# Reading the interface of a minibinder against peptidyl-tRNA hydrolase

The target is peptidyl-tRNA hydrolase from Cicadellidae.

Target sequence: MASLTSILSGFAVGFATAYVLSGNVLRGLLAAATASGEGTMKMALVVRTDLKMGKGKAAAQCAHAAVSCYKRALYSAANQLQQWERDGQTKVVLATTEEQGLLQLASEAKKAGLIAVVVHDAGHTQVRSGTATVVGIGPGPQDLVNKVVGHLKLF

Starting binder: NSFSKREILQMLYELKQAAVRALSRLKSKGSKDKEIFRQLEQLKEILTEMIEQLEEEVEEEIEADQ

A model of the two together, with the target as the first chain:
């Protein structure tokens, strides 16, 4: 007997496929699928500069974000993760100036179909416990990552 | 014989990415076909809900195993 998850997911894929069989939607998805099959993979790490974290703390929070994104991608995006590793594990470290900007970036990444992980400080440093410090985005297609973070400056 | 949650989740994420790209391409080409925009937005919403539900099941299973 198929598991509940397998039944629901078979229904979801079947429903999405039937919906897509509209000729115009199918044509649009085929064009988009062709573009995504050739894309370079990228991870973005966005750091809050308003917290004035020291270099070591900022580096550690970025490392935490990268590991958390990797762990999520093993489950949710293994093919894109493998390609990202083959492409040299490209990471960019970018800056934002406030917590709401970080949370908005996480939301926009999820809307684009990307993994997003918000890192919170555990309270072992000079920032308050539970403070959002870094968002990790991806790894995922460079074009989608750039739609979310392309306006930001390097950290 | 069943698809794993991992395989299904990957398919849903990739289909959502394709829908996002299709919407972007139609906007950049100046398409005025309101029905195709509506269908792609609806697909994106359905995929979002399915992804969220499947991720919640995974989280619950991890918690139950601890």
């Amino acid at each position: 007997m198929a598991s509940l998850t397998s039944i629901l997911s078979g229904f979801a894929v079947g429903f999405a496929t039937a919906y897509v069989l509209s000729g115009n939607v199918l044509r649009g998805l085929l064009a988009a699928a062709t573009a995504s099959g050739e894309g370079t993979m990228k991870m973005a790490l966005v750091v809050r500069t308003d917290l004035k974290m020291g270099k070591g703390k900022a580096a550690a929070q970025c490392a935490h974000a990268a590991v958390s994104c990797y762990k999520r991608a093993l489950y949710s995006a293994a093919n894109q993760l493998q390609q990202w590793e083959r492409d040299g594990q490209t990471k960019v470290v970018l800056a934002t100036t406030e917590e709401q900007g970080l949370l908005q970036l996480a939301s926009e990444a999820k809307k684009a179909g990307l993994i997003a992980v918000v890192v919170h400080d555990a309270g072992h440093t000079q920032v308050r416990s539970g403070t959002a410090t870094v968002v990790g985005i991806g790894p995922g297609p460079q074009d989608l990552v750039n739609k979310v973070v392309g306006h930001l400056k390097l950290f | 014989n069943s698809f794993s949650k991992r395989e299904i989740l990957q398919m849903l994420y990739e289909l959502k990415q394709a829908a996002v790209r299709a919407l972007s391409r139609l906007k950049s080409k100046g398409s005025k076909d309101k029905e195709i925009f509506r269908q792609l937005e609806q697909l994106k919403e359905i995929l979002t809900e399915m992804i969220e539900q499947l991720e919640e099941e995974v989280e619950e299973e991890i918690e139950a195993d601890q």

Every structure and outcome here is a computer prediction, and none is a laboratory measurement.

## Design 1: A19→N

A19, in the binder's first helix, only grazes target L29. Replacing it with asparagine gives a predicted gain over the starting binder, and this becomes the current lead. The larger, polar side chain makes the same marginal contact, so the contacts leave the gain unexplained.

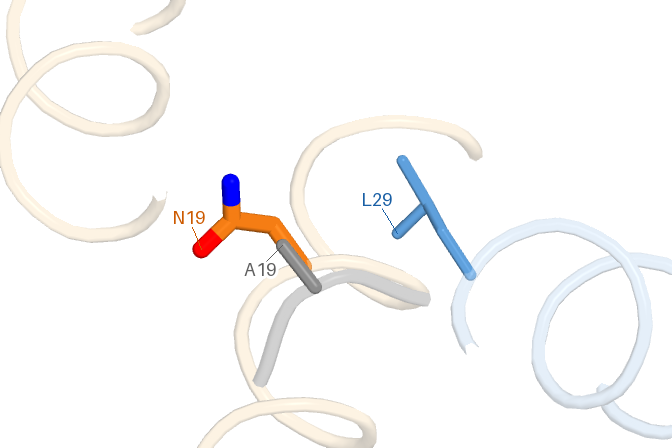
A19→N beside target L29, with the old side chain in gray, the new one in orange and the target in blue. In every panel, a dashed line is a polar contact in that particular model; the text goes by what most predictions agree on, which may be fewer bonds.

## Design 2: A22→V

Further along helix 1, A22 rests against target L29. Predicted affinity is essentially unchanged, so alanine stays. Valine keeps that contact, while binder S24 gains a hydrogen bond to target K147 and binder Q39 meets target L21. The site seems to accept a little more bulk without rewarding it.

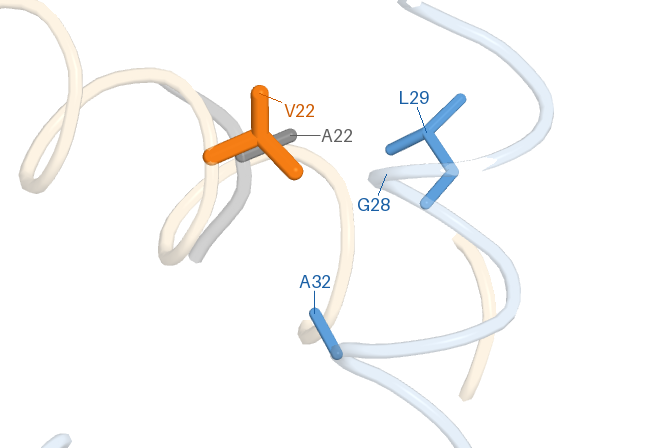
A22→V with target G28, L29 and A32.

## Design 3: Y13→R + E14→I + T48→L

In helix 1, Y13 lies against target S76 and G113, and E14 just brushes target N79. T48, in helix 2, has no lasting partner. The modelled interaction gets stronger, and all three replacements enter the current lead.

R13 hydrogen-bonds to the backbone of target S76 and G113 and to the S76 side chain, a job that suits arginine's long reach and multiple donors. I14 meets target A33, and L48 lies against target K110 and K111, whose long stems can offer nonpolar surface. Any of these could contribute.

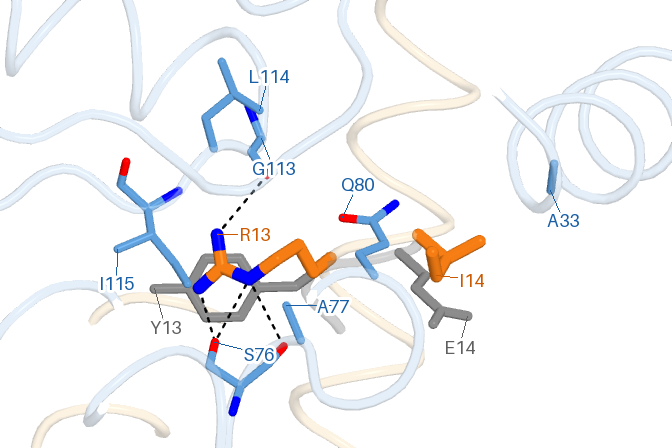
Y13→R + E14→I with target A33, S76, A77, Q80 and G113 to I115.

## Design 4: L12→A

L12, in helix 1, contacts target V13. The predicted effect is neutral, and the current lead keeps leucine. Alanine is too short to hold any steady contact, which suggests that the interaction with target V13 contributes little.

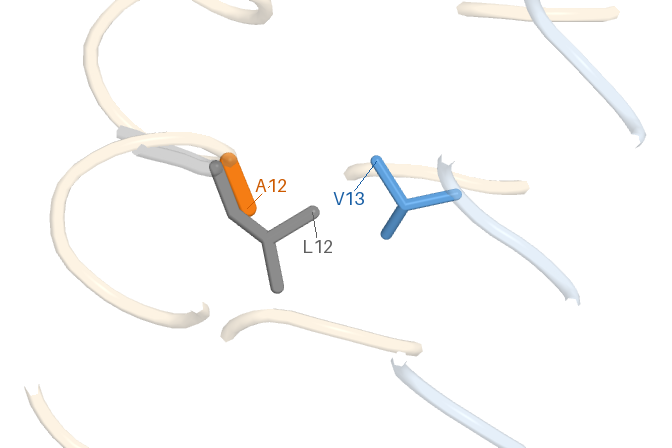
L12→A next to target V13.

## Design 5: R6→Y + R25→E

R6, early in helix 1, leans on target Y75, while R25, late in that helix, has no consistent partner. This is a poorer predicted binder, and neither replacement is kept. Y6 still meets target Y75 and E25 remains unengaged, but binder Q10 loses its packing against that tyrosine. An aromatic ring at position 6 may disturb Q10, though the charge reversal at 25 could also be responsible.

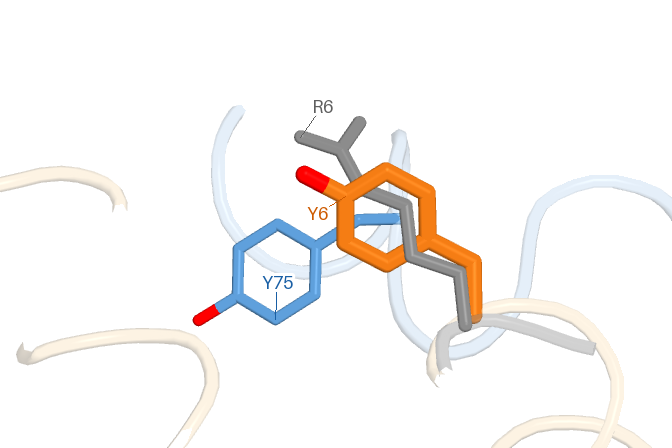
R6→Y beside target Y75.

## Design 6: I8→V + E55→I

I8, in helix 1, skims target S6, S9 and G10, and E55, in helix 2, lightly touches target R72, Y75 and S76. The result is a large predicted loss, so the current lead stands. The binder no longer has a reliable placement, leaving no new contacts to read. Removing a carboxylate near an arginine and two hydroxyls is a plausible cause, but shortening I8 cannot be ruled out.

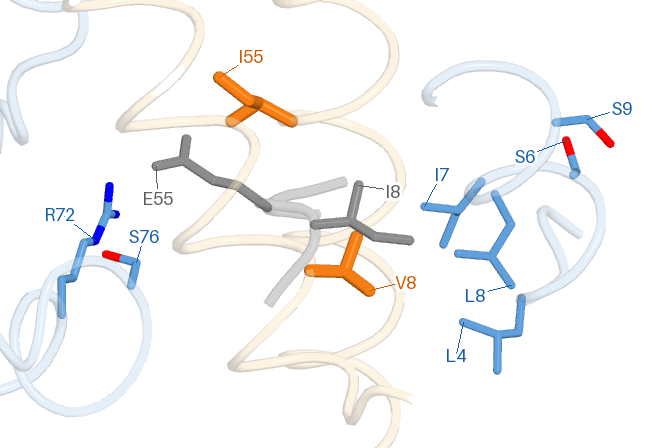
I8→V + E55→I with target L4, S6 to S9, R72 and S76.

## Design 7: L9→V

L9, in helix 1, sits against target Y75 and S76. Predicted affinity increases, and valine joins the current lead. V9 keeps both partners, and helix 2 gains contacts: binder L43 with target A16, binder E55 with target R72, and binder E59 with target Y75. The shorter side chain may let the neighboring helix settle closer.

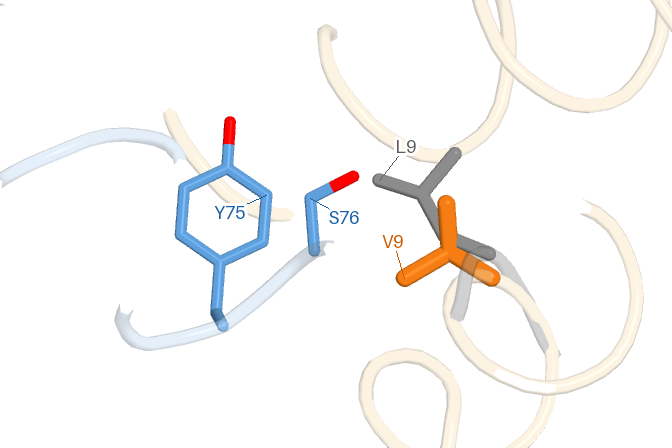
L9→V against target Y75 and S76.

## Design 8: V9→Y + E57→Y

V9 contacts target Y75 and S76, whereas E57, in helix 2, has no regular partner. The modelled interaction gets much weaker, and both tyrosines are discarded.

Y9 retains only target S76, and Y57 scarcely reaches target Y75. Binder R13 loses its packing and side-chain hydrogen bond with target S76, and binder Q10 loses its bond to the target A78 backbone. Crowding at position 9 would fit the earlier preference for valine over leucine, although Y57 may share the blame.

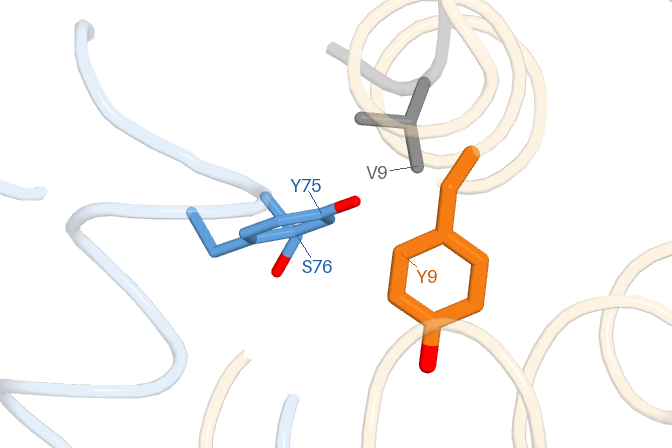
V9→Y with target Y75 and S76.

## Design 9: I46→T + V58→I

Both positions are in helix 2, where I46 grazes target A12 and V58 rests on target Y75. The predicted effect is positive, and the pair is carried forward.

T46 now meets target Y19, and I58 offers the Y75 ring a slightly larger hydrocarbon surface. Binder M11 and L12 pick up target F11, and binder L40 reaches target L29 as binder L15 and A18 leave it. The gain may come from this broader repacking, and neither replacement can be credited alone.

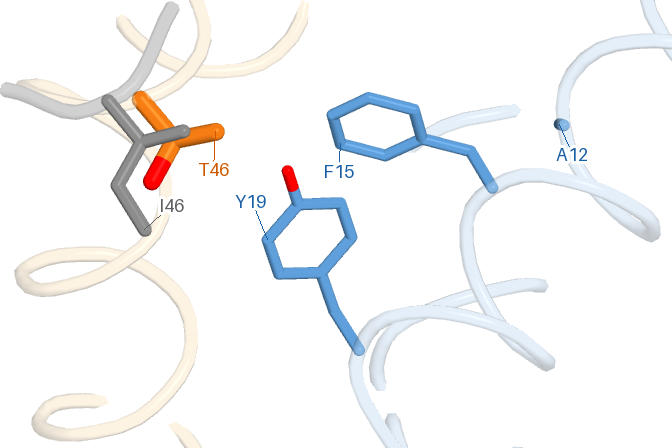
I46→T with target A12, F15 and Y19.

## Design 10: R13→H + Q39→K + E55→L

R13 hydrogen-bonds to target S76 and G113. In helix 2, Q39 contacts target L21 and V25 and bonds to the S22 backbone, while E55 lies against target R72 and Y75 and bonds to S76.

Predicted affinity decreases sharply, and the current lead is retained. No dependable binding arrangement emerges. Histidine lacks arginine's reach, lysine adds a charge beside nonpolar residues, and leucine's side chain cannot hydrogen-bond, so each is a reasonable suspect.

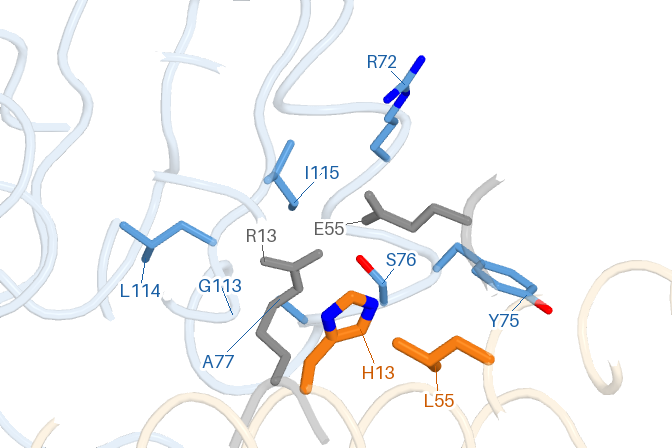
R13→H + E55→L with target R72, Y75 to A77 and G113 to I115.

## Design 11: I62→P

I62, near the end of helix 2, contacts target Y75. The outcome is a predicted loss, so isoleucine stays. Proline makes no stable contact, and further back along the helix, binder L43 and L47 lose target F15 while binder T46 loses target Y19. Proline lacks the backbone NH that a helix uses, so it may unsettle the helix as well as giving up the tyrosine contact.

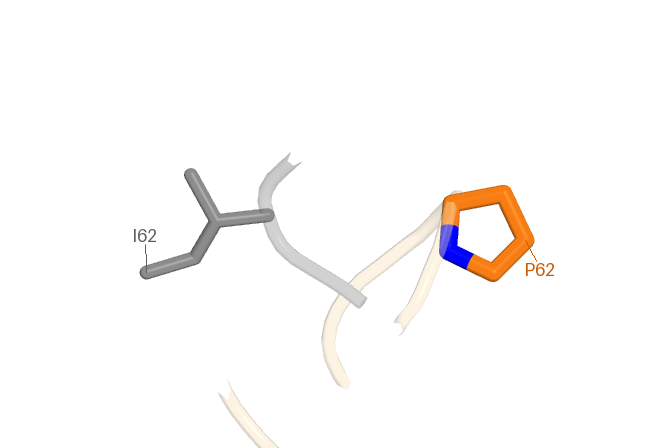
I62→P, with the old binder laid onto the new pose and no target residue near enough to draw.

## Design 12: K16→L + N19→A

In helix 1, K16 lies against target K111 and G113 and hydrogen-bonds to the K111 backbone, while N19 only brushes target L29. This is a better predicted binder and becomes the current lead.

L16 keeps the G113 contact without the hydrogen bond, binder L48 gains contact with target K111, and A19 stays marginal. Removing a positive charge beside target K110 and K111 may help, and both new residues favor helices. Their contributions cannot be separated, and the return to alanine shows that N19 is not indispensable.

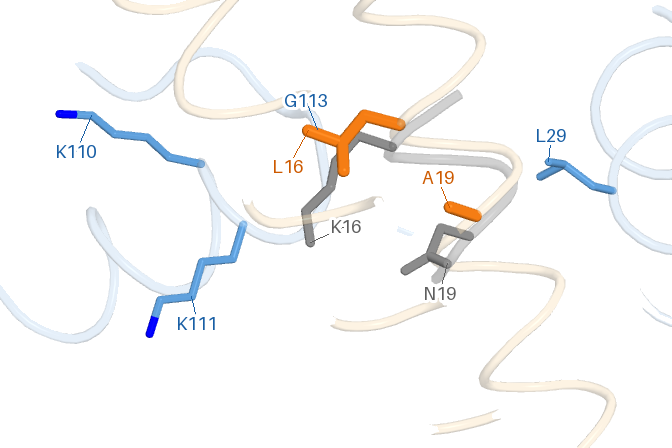
K16→L + N19→A with target L29, K110, K111 and G113.

## Design 13: L12→R

At this stage, binder L12 rests against target F11. The predicted effect is strongly negative, and leucine is kept. The binder adopts a different pose, with R12 bonding to the backbone of target A18 and Y19 and touching target L26. Since alanine was tolerated earlier, the likely problem is a long, charged side chain at a nonpolar site, rather than the loss of leucine.

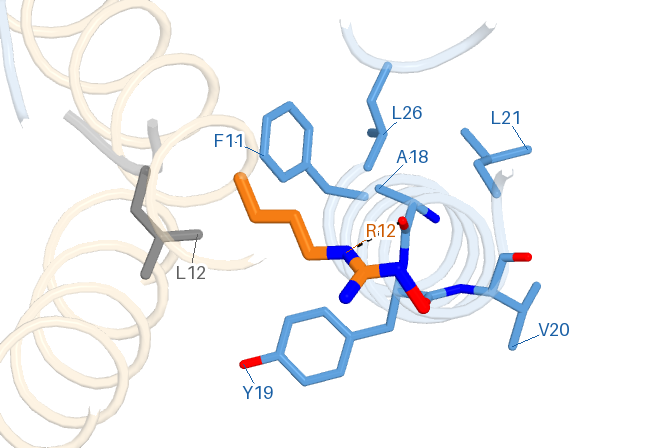
L12→R with target F11, A18 to L21 and L26.

## Design 14: L16→W + A18→Y + V20→I

All three lie in helix 1. L16 touches target G113, A18 nestles against target L29, A32 and A33, and V20 meets target A112 and K147. A large predicted loss follows, and none is adopted.

W16 adds target K110, but Y18 keeps only A33 and I20 only A112. The binder shifts, and its Q10 loses contacts with target Y75 and S76. The combined bulk probably exceeds the available room, though no single residue can be singled out.

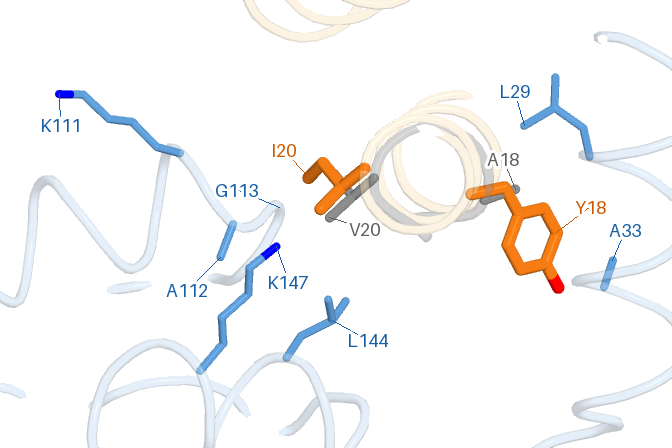
A18→Y + V20→I with target L29, A33, K111 to G113, L144 and K147.

## Design 15: R13→Y + E59→V

R13 bonds to target S76 and G113, and E59, in helix 2, both touches and hydrogen-bonds to target Y75. The modelled interaction weakens, leaving the current lead in place. Y13 contacts the same residues without bonding to them, V59 hardly reaches Y75, and the pose moves. Lost hydrogen bonds at either position could account for this.

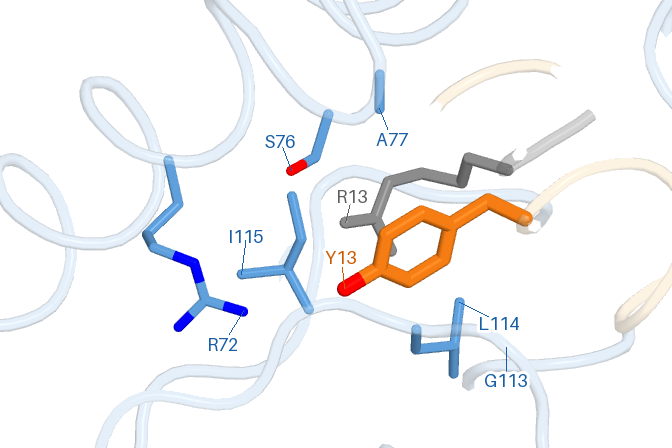
R13→Y with target R72, S76, A77 and G113 to I115.

## Design 16: R13→Y + L48→S

R13's partners are again target S76 and G113, and L48, in helix 2, lies along target K110 and K111. Predicted affinity decreases, so the pair is dropped. Y13 extends its contacts to target L114 and I115 but makes no hydrogen bonds, and the short, polar S48 loses touch with the target. The extra tyrosine packing apparently cannot offset what is given up.

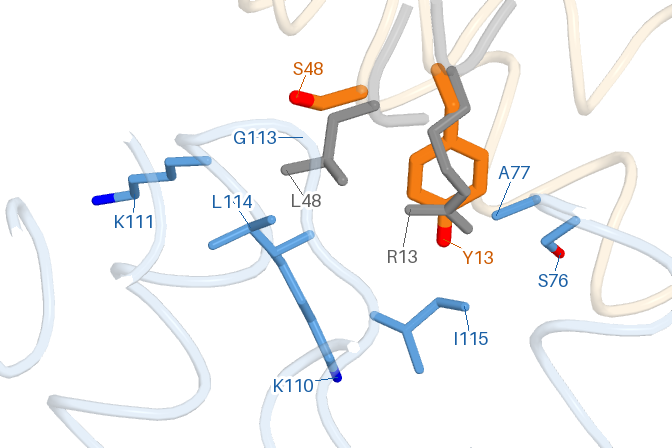
R13→Y + L48→S with target S76, A77, K110, K111 and G113 to I115.

## Design 17: R13→Y

Here only R13, with its bonds to target S76 and G113, is replaced. The result is a poorer predicted binder, and arginine remains. Y13 touches both residues without hydrogen-bonding, and binder Q10 loses its bond to the target A78 backbone, as it also does in designs 15 and 16.

This isolates a preference for arginine over tyrosine, probably because of that polar network. It also means those two losses say little about E59 or L48.

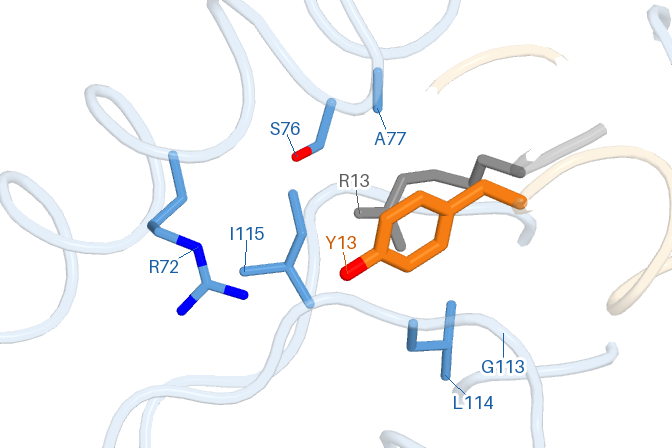
R13→Y alone, with target R72, S76, A77 and G113 to I115.

## Design 18: R6→E + E57→Q

R6, in helix 1, leans on target Y75, and E57, in helix 2, just skims target S3. Predicted affinity holds about level, so the current lead is unchanged. E6 preserves the Y75 contact, and Q57 only brushes target A2, L4 and I7. Neither original charge seems essential, though opposing effects could cancel.

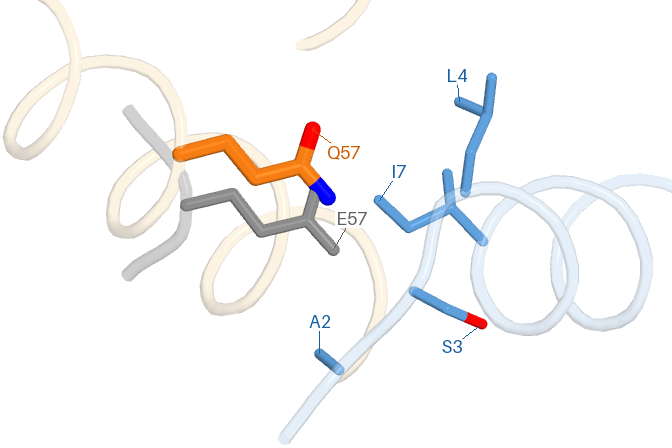
E57→Q near target A2, S3, L4 and I7.

## What this target wants from a binder

The best overall is design 12, a far better predicted binder than the start, with a confidently modelled interface. Its net replacements are L9→V + Y13→R + E14→I + K16→L + I46→T + T48→L + V58→I.

Final binder: NSFSKREIVQMLRILLQAAVRALSRLKSKGSKDKEIFRQLEQLKETLLEMIEQLEEEIEEEIEADQ

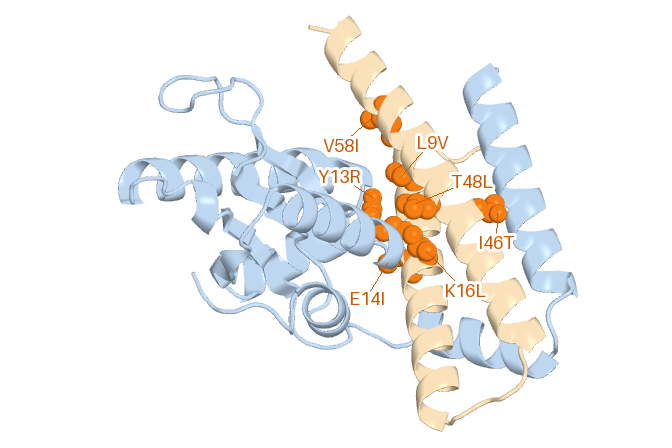
The final complex, with the target in pale blue, the binder in pale orange and the side chains that differ from the start as orange spheres.

The predictions favor a polar core of contacts from helix 1. Arginine at binder position 13, bonding to target S76 and G113, is supported by a direct comparison with tyrosine. Nearby, binder Q10 bonds to the backbone of target Y75 and A78, binder Q17 bonds to target Q80 and G113, and binder R21 forms a salt bridge with target D143, although these three are never varied.

Around that core, the predictions favor modest nonpolar side chains. Valine beats leucine at binder position 9, and the best design has binder L16 at target G113, binder A18 against target L29, A32 and A33, and binder V20 beside target A112. From helix 2, L48 covers target K110 and K111, while E55, I58, E59 and I62 gather around target Y75, combining hydrocarbon packing with glutamate hydrogen bonds to target Y75 and S76.

The clearest things to avoid, according to the predictions, are arginine at binder position 12, tyrosine at 13 and proline at 62. Tyrosine at 9, added bulk across 16, 18 and 20, and a nonpolar residue at 55 also accompany large predicted losses, but only in combinations, so those warnings are less certain.